# Reading an antibody interface with a bacterial VOC domain protein

The target is a bacterial protein containing a VOC (vicinal oxygen chelate) domain.

Target sequence: MVKTIQYRFHHIGIPTTVKREGERYSSTFKMYTSGGEESPYRIQYHRFEEDCPLHPLIKTKTHVAFQVDDLQAAIAGQEIILGPYEPFNGFKVAMIIDSDSPIELIETTLSEEEIWYKHHNNSVIYPEDGLT

Its site is made mostly of loops, and the binder facing it is an antibody Fv.

Starting binder: VH: EVQLVQSGAEVKKPGSSVKVSCKASGGSFRTSTISWVRQAPGQGLEWMGGIIILFGQINYAQKFQGRVTITADESTSTAYMELSSLRSEDTAVYYCARSLVADWGMEIWGQGTLVTVSS VL: NFMLTQPHSVSESPGKTVTISCTRSSGNIGDYEVYWYQQRPGSAPTTVIYRNDKRPSGVPDRFSGSIDSSSNSASLTISGLKTEDEADYYCQSFDYKRPEGVFGGGTKLTVL

Structure prediction before any mutation:
Amino acid sequence: MVKTIQYRFHHIGIPTTVKREGERYSSTFKMYTSGGEESPYRIQYHRFEEDCPLHPLIKTKTHVAFQVDDLQAAIAGQEIILGPYEPFNGFKVAMIIDSDSPIELIETTLSEEEIWYKHHNNSVIYPEDGLT
Amino acid sequence: EVQLVQSGAEVKKPGSSVKVSCKASGGSFRTSTISWVRQAPGQGLEWMGGIIILFGQINYAQKFQGRVTITADESTSTAYMELSSLRSEDTAVYYCARSLVADWGMEIWGQGTLVTVSS
Amino acid sequence: NFMLTQPHSVSESPGKTVTISCTRSSGNIGDYEVYWYQQRPGSAPTTVIYRNDKRPSGVPDRFSGSIDSSSNSASLTISGLKTEDEADYYCQSFDYKRPEGVFGGGTKLTVL
């Protein structure tokens, strides 16, 4: 049986210049993130500092994130602009370009509750979480 | 305030290997991207490879694939580039350079390491 | 795969303005970031522009970087030229498809 990659909607990330309530800062990427789990539509907002080192398309375009069963298979032959890396244990991420649109691909064994927990061991994006 | 200090000049015979070190100080090594660039006498800059330390992600220029090995040691804040099967055309100054995580540009440069390959 | 093409040399008098171009052969230059490096004879390179148009601390504001999507090029502009600006200048970007870093061939700036 030939397996087709299943793309399961995870979230949308929208660049913003507006400071939002409850945003959390990542010193790793020099950006703020808010939203996501509070919205039935899973919309996150990202506010980037001037010196954010991420790819220009990540900083300017809305991205759609999909969960996949096999990240390496999903990124094979794609133009990868971030990662692959683990923002925190059990959660693997890469960002690719599809026709000038950034797509986030996620492979994880974590539950929704585990993903949205703010204190993760070995967190890349929130280093302070690894201390508790 | 961030500095990159490289190991000293080396003279090598063809067929041998060289390992150049690049020690970072005054910054967060863990969130660095370290790139390796060489320059043959009278020539331009040539990208060899680099490492995003936090991701453990290493890229090599295809020209050097199979001959270059890039590593990093977070406990000593030191990156390494090893070039094997040296030829006379590998005579060059080898630079390391640093930028922020996932940024493949170069913001801070090391002083350079002259590697001379002669029989 | 793309290349970055620079003029081999440019020259201009002290006090004047010079622009050094860096043309990308394929893909949209605006989707990628360009760095500019200055190398004086016998010295290591130093960064004069990062991420298209930003100056590191200590780089004079007479150095500026810009992107022109219509010509698919980046430019380093140096105003108020000084004799100390005489150097080789390299542009650089990253090719995410290979992946690998890509340098221009370098431009020798002479200040007459």

The site has three main stretches: Thr28 to Lys30, Glu50 to Lys59, which ends in a helix, and Gly77 to Tyr85. Asp100 and Val124 also lie at the interface. Binder residues are marked HC (heavy chain) or LC (light chain), and unmarked ones belong to the target. Numbering is sequential along each chain.

Every structure and effect described here is computed, not measured. Each mutant is ranked against the parent, meaning the best design so far.

## 1. HC Leu54 and LC Tyr96

This mutant has valine in place of HC Leu54 and phenylalanine in place of LC Tyr96. The leucine, in CDR-H2, rests on Val124, while the tyrosine, in CDR-L3, lies against His55, Glu79 and Ile81. Together, these two trims are predicted to weaken binding greatly.

No reliable bound structure emerges, so contacts cannot explain the loss, and neither change can be singled out.

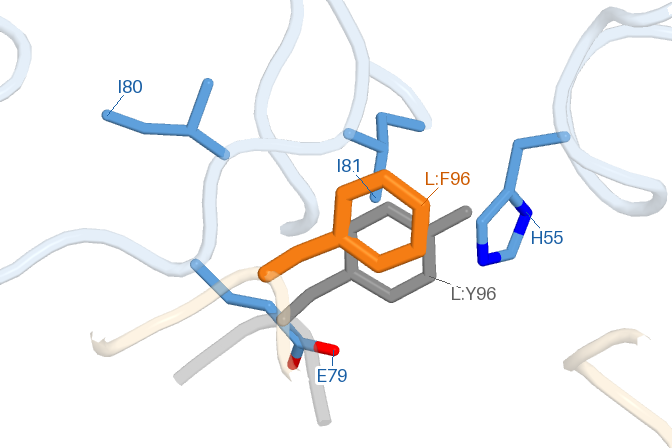
Phenylalanine in place of LC Tyr96 near target His55, Glu79, Ile80 and Ile81, with the old side chain gray, the new one orange and target residues blue. Throughout, dashed lines are the polar contacts of just the one model drawn; the description keeps to bonds found in a majority of the models.

## 2. HC Val101

The binder is altered by leucine in place of HC Val101, a CDR-H3 residue touching Thr28 and Phe29. Its predicted grip on the target loosens.

Leucine keeps Phe29 but loses Thr28, and a backbone hydrogen bond between LC Asp31 and His55 disappears. The longer side chain may shift the way the antibody sits.

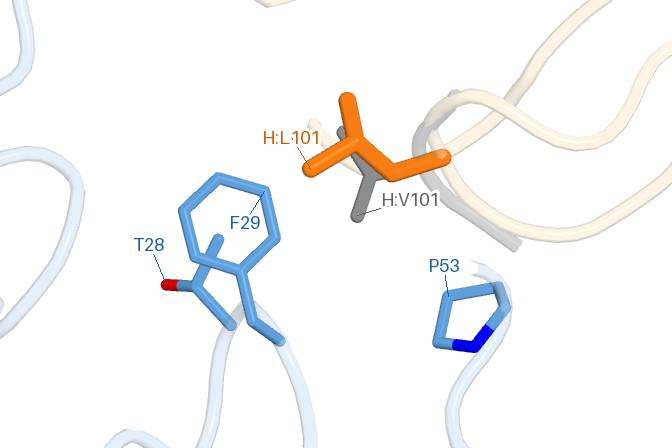
Leucine in place of HC Val101, with target Thr28, Phe29 and Pro53.

## 3. LC Arg51

Here proline stands in place of LC Arg51 in CDR-L2. The arginine forms a salt bridge with the target's Asp51, hydrogen-bonds to its backbone and leans on Pro53, though it also sits near the positive Lys59. This mutant's computed binding falls far below the parent's.

The model finds no convincing placement. Proline can supply neither the charge nor the hydrogen bond, and it may also distort the loop.

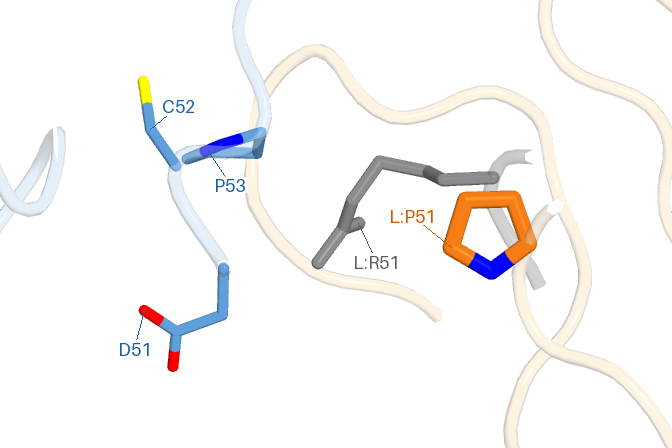
Proline in place of LC Arg51, beside target Asp51, Cys52 and Pro53.

## 4. HC Leu100

In CDR-H3, HC Leu100 sits against Lys30 and Pro53. Carrying glutamine in place of that leucine, the binder is expected to attach more firmly.

Glutamine still touches Pro53 and adds hydrogen bonds to Lys30 and Asp51. Its amide can both donate and accept, which probably suits these charged neighbors better than a hydrocarbon does. This mutant becomes the parent.

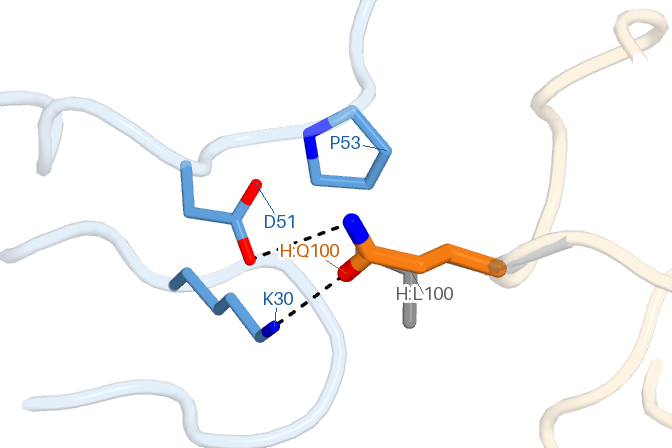
Glutamine in place of HC Leu100, with target Lys30, Asp51 and Pro53.

## 5. HC Phe55

The ring of HC Phe55, in CDR-H2, nestles among Phe29, Leu82, Gly83 and Tyr85. Binding is evaluated for proline in its place, a change predicted to hurt badly.

The complex has no dependable arrangement. A likely cause is that proline cannot cover this largely hydrophobic patch as a broad aromatic ring does.

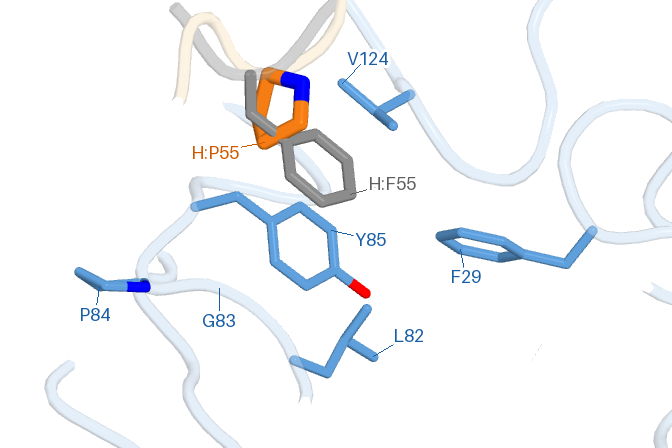
Proline in place of HC Phe55, laid onto the parent's pose among target Phe29, Leu82, Gly83 and Tyr85.

## 6. HC Leu54 and HC Gln57

CDR-H2 receives asparagine in place of HC Leu54, which touches Val124, and valine in place of HC Gln57, which hydrogen-bonds to the Gly83 backbone. Given both changes, the model expects diminished binding.

Asparagine still meets Val124, while valine trades the hydrogen bond for contact with Pro84. A polar amide may be a poorer partner for Val124, but the two effects cannot be separated.

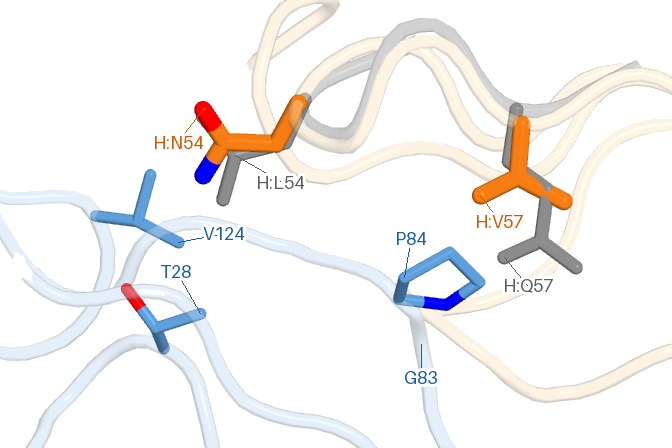
Asparagine in place of HC Leu54 and valine in place of HC Gln57, near target Gly83, Pro84 and Val124.

## 7. HC Phe55 and HC Gln57

This mutant puts leucine in place of HC Phe55 and glutamate in place of HC Gln57. The ring contacts Phe29, Leu82, Gly83 and Tyr85, and the glutamine bonds to the Gly83 backbone. These paired CDR-H2 changes sharply weaken modelled binding.

The docking is too uncertain to read. Leucine gives up aromatic surface and glutamate adds a charge, and this mutant alone cannot say which matters.

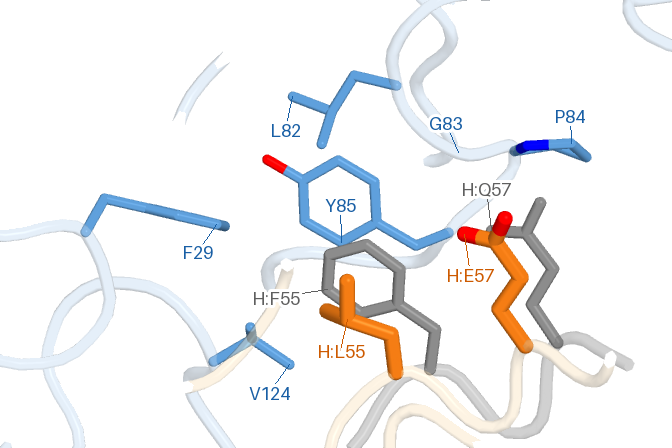
Leucine in place of HC Phe55 and glutamate in place of HC Gln57, with target Phe29, Leu82, Gly83 and Tyr85.

## 8. LC Tyr96

The binder now takes methionine in place of LC Tyr96, whose ring meets His55, Glu79 and Ile81. Its computed hold becomes much looser.

Methionine retains only His55. A slim, flexible chain apparently cannot span the surface that tyrosine covers.

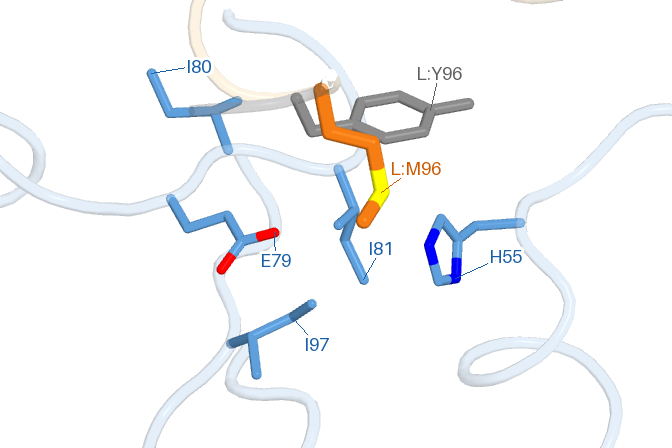
Methionine in place of LC Tyr96, near target His55, Glu79, Ile80 and Ile81.

## 9. HC Gln57

Glutamate in place of HC Gln57, the hydrogen-bond partner of the Gly83 backbone, now appears alone. This mutant's predicted binding roughly parallels that of the parent, which stays.

Glutamate only grazes Gly83, so the hydrogen bond seems dispensable. That points to the replacement of HC Phe55 as the main problem in mutant 7.

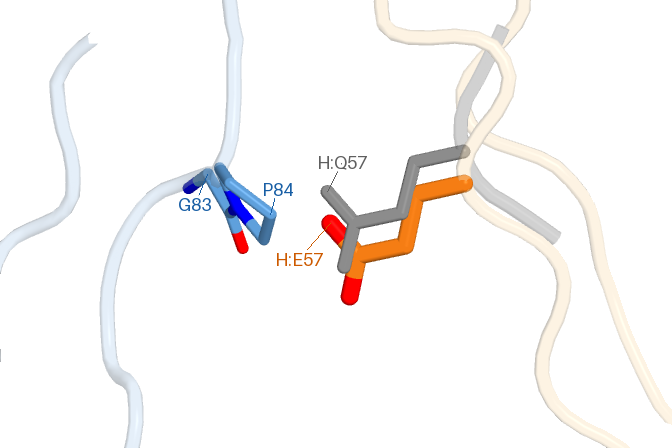
Glutamate in place of HC Gln57, beside target Gly83 and Pro84.

## 10. LC Glu33

In CDR-L1, LC Glu33 rests on Pro56 and forms a salt bridge with Lys59. With aspartate in its place, the binder is predicted to attach more firmly.

The shorter acid keeps Pro56 and loses the salt bridge, so the contacts do not explain the gain. The change joins HC Gln100 in the new parent.

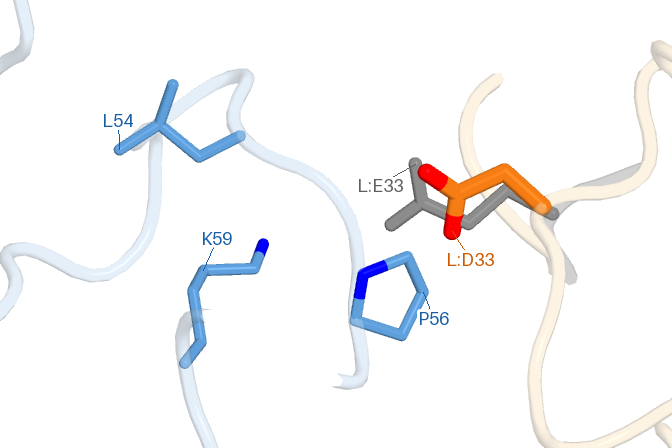
Aspartate in place of LC Glu33, with target Leu54, Pro56 and Lys59.

## 11. HC Phe55

Binding is evaluated for isoleucine in place of HC Phe55, the ring lying against Phe29, Leu82, Gly83 and Tyr85. The change greatly hurts computed binding.

Isoleucine reaches only Tyr85. Taken with the proline and leucine mutants, this suggests that hydrophobicity is not enough and the patch needs the ring's size and shape.

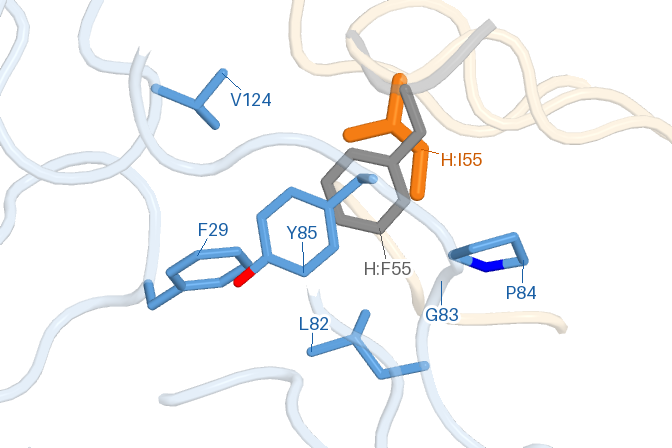
Isoleucine in place of HC Phe55, among target Phe29, Leu82, Gly83 and Tyr85.

## 12. HC Gln100 and LC Tyr96

Histidine goes in place of HC Gln100, which bonds to Lys30 and Asp51 and touches Pro53. Phenylalanine goes in place of LC Tyr96, which contacts His55, Glu79 and Ile81. Given this pair, the model expects greatly diminished binding.

Histidine touches Lys30 and Pro53 but exchanges glutamine's hydrogen bonds for one to the Thr28 backbone. Phenylalanine loses contact with Glu79, and LC Tyr32 loses its hydrogen bond to that residue too. Either set of polar losses could be responsible.

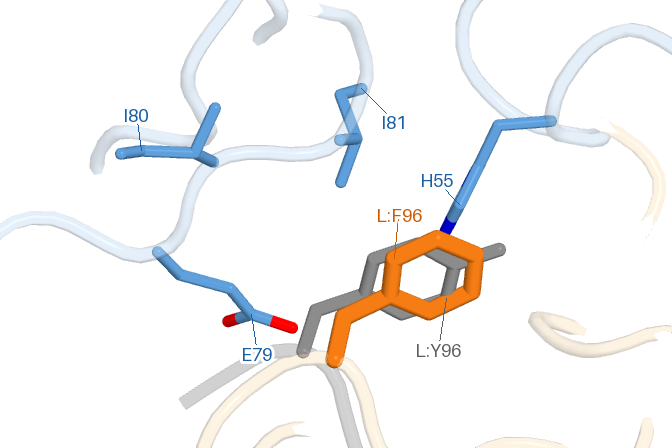
Phenylalanine in place of LC Tyr96, with target His55, Glu79, Ile80 and Ile81.

## 13. HC Leu54 and LC Lys97

This mutant has tyrosine in place of both HC Leu54, which touches Val124, and LC Lys97, a CDR-L3 residue lying against Glu79. The two aromatic changes weaken predicted binding.

Both old contacts survive. HC Tyr54 adds Thr28, LC Tyr97 adds Gln78, and LC Tyr96 gains Ile80, so the contacts offer no clear explanation. Removing a positive charge beside Glu79 may cost something, but neither change is tested alone.

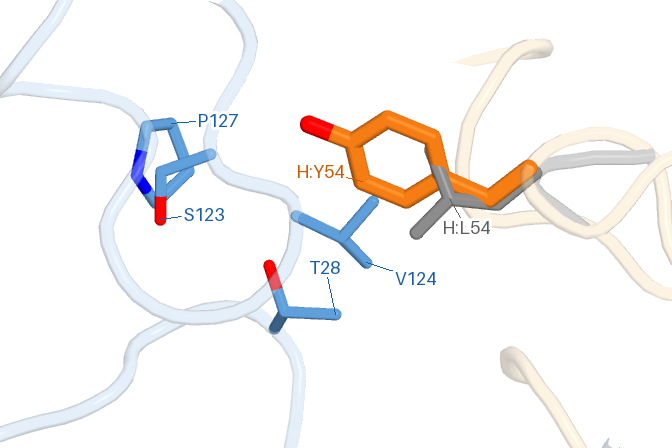
Tyrosine in place of HC Leu54, near target Thr28, Ser123, Val124 and Pro127.

## 14. HC Ala102

The binder is altered by isoleucine in place of HC Ala102, a CDR-H3 residue that just brushes Pro53 and Leu82. Its modelled grip loosens dramatically.

Isoleucine presses on the target's Phe29, Pro53, Leu54 and Leu82, and LC Arg51 gains packing against Asp51, but HC Val101 loses Phe29. The extra bulk probably crowds this space and displaces its neighbor.

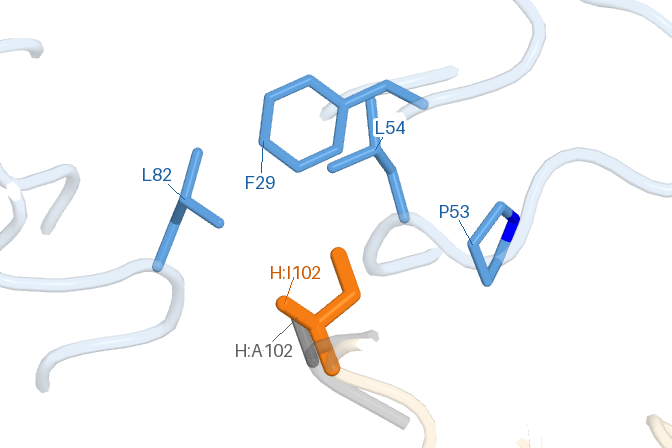
Isoleucine in place of HC Ala102, among target Phe29, Pro53, Leu54 and Leu82.

## 15. LC Lys54

Here histidine stands in place of LC Lys54, a CDR-L2 residue that lies against Glu50 and forms a salt bridge with it. The mutant's computed binding about matches the parent's, and the parent is kept.

Histidine hardly reaches Glu50. The salt bridge seems to add little, as is common for charge pairs that compete with water.

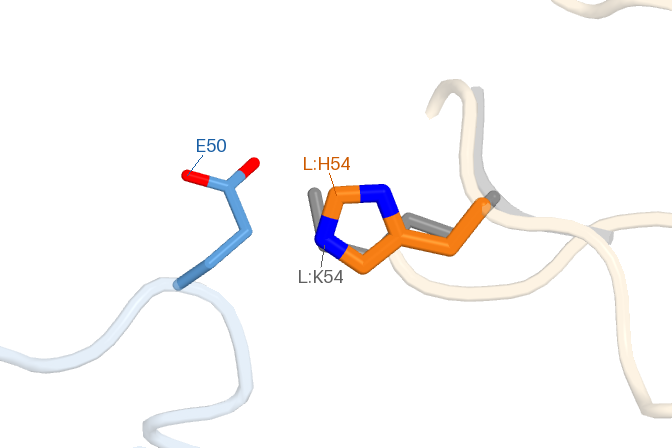
Histidine in place of LC Lys54, beside target Glu50.

## 16. LC Tyr96

In the parent, LC Tyr96 spans His55, Glu79 and Ile81. Carrying leucine in its place, the binder is expected to attach far less firmly.

There is no trustworthy bound structure to inspect. Like methionine, leucine lacks both the ring and the hydroxyl, and it probably covers too little of this surface.

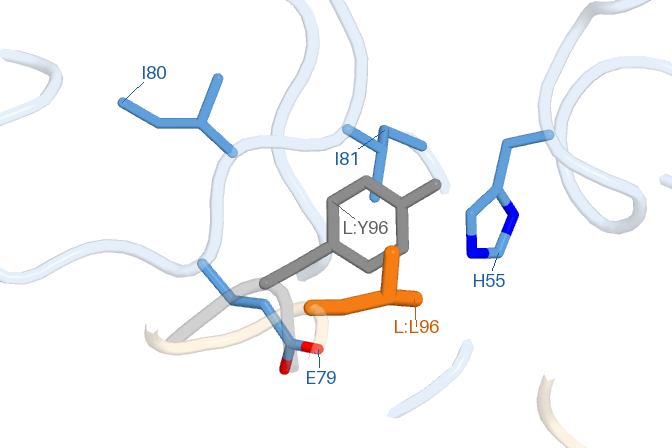
Leucine in place of LC Tyr96, near target His55, Glu79, Ile80 and Ile81.

## 17. LC Asp33 and LC Pro99

Binding is evaluated for tyrosine in place of LC Asp33, which touches Pro56, together with glutamine in place of LC Pro99, a CDR-L3 residue with no lasting target contact. The pair helps predicted binding and is kept.

Tyrosine lies against the target's Leu54 and Pro56 and hydrogen-bonds to Lys59 and the Leu54 backbone. Glutamine bonds to the Ile80 backbone. Elsewhere, LC Tyr96 gains packing and a backbone-to-backbone hydrogen bond with Ile80, HC Gln57 settles against Gly83, and LC Arg51 is no longer close to Lys59. The ring may fill space by the helix while removing proline lets CDR-L3 pair with the target backbone, but neither change can take sole credit.

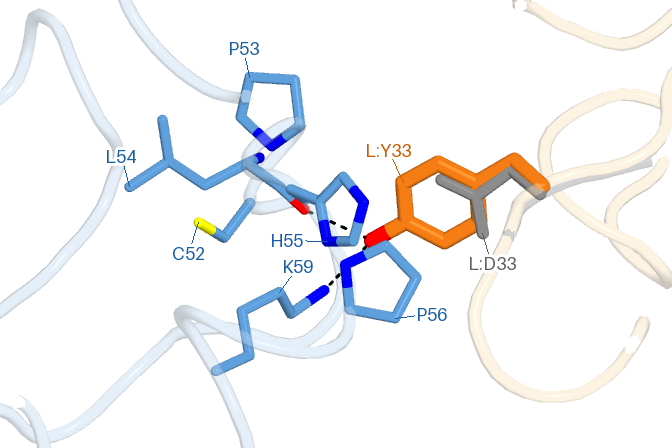
Tyrosine in place of LC Asp33, with target Leu54, His55, Pro56 and Lys59.

## What the target wants from a binder

Mutant 17 is the best of the series, with predicted binding far better than the starting design's. It carries glutamine in place of HC Leu100, tyrosine in place of LC Glu33 and glutamine in place of LC Pro99, and its interface is modelled with confidence.

Final binder: VH: EVQLVQSGAEVKKPGSSVKVSCKASGGSFRTSTISWVRQAPGQGLEWMGGIIILFGQINYAQKFQGRVTITADESTSTAYMELSSLRSEDTAVYYCARSQVADWGMEIWGQGTLVTVSS VL: NFMLTQPHSVSESPGKTVTISCTRSSGNIGDYYVYWYQQRPGSAPTTVIYRNDKRPSGVPDRFSGSIDSSSNSASLTISGLKTEDEADYYCQSFDYKRQEGVFGGGTKLTVL

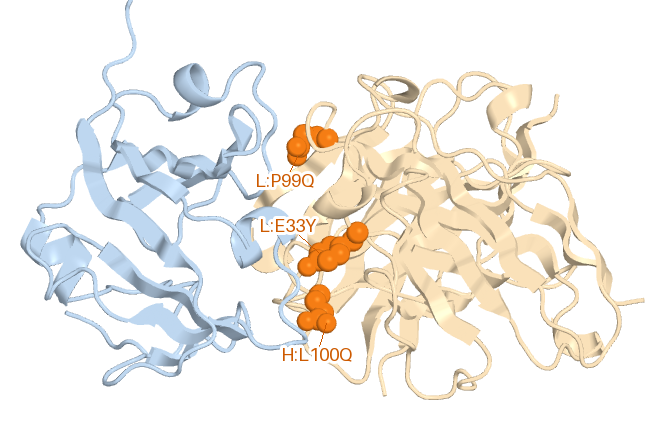
The whole final complex, with the target pale blue, the binder pale orange and side chains that differ from the start as orange spheres.

The predictions favor two aromatic anchors: phenylalanine at HC 55 against Phe29, Leu82 and Tyr85, and tyrosine at LC 96 across His55 and Glu79 to Ile81. Phenylalanine at LC 96 looks risky, although it appears only alongside other changes. Around the target's Asp51, the preference is for hydrogen-bonding partners, namely arginine at LC 51 and glutamine at HC 100. Tyrosine at LC 33 and glutamine at LC 99 are favored as a pair, both reaching the target backbone.

Compact side chains suit CDR-H3, with valine at HC 101 and alanine at HC 102. Leucine remains the safest choice at HC 54, though its replacements are never tested alone. There is more freedom at HC 57, which tolerates glutamate, and at LC 33 and LC 54, whose salt bridges appear optional.

Above all, the predictions argue against non-aromatic residues at the anchors, proline at LC 51, and extra bulk at HC 101 or HC 102, even when that bulk brings new contacts.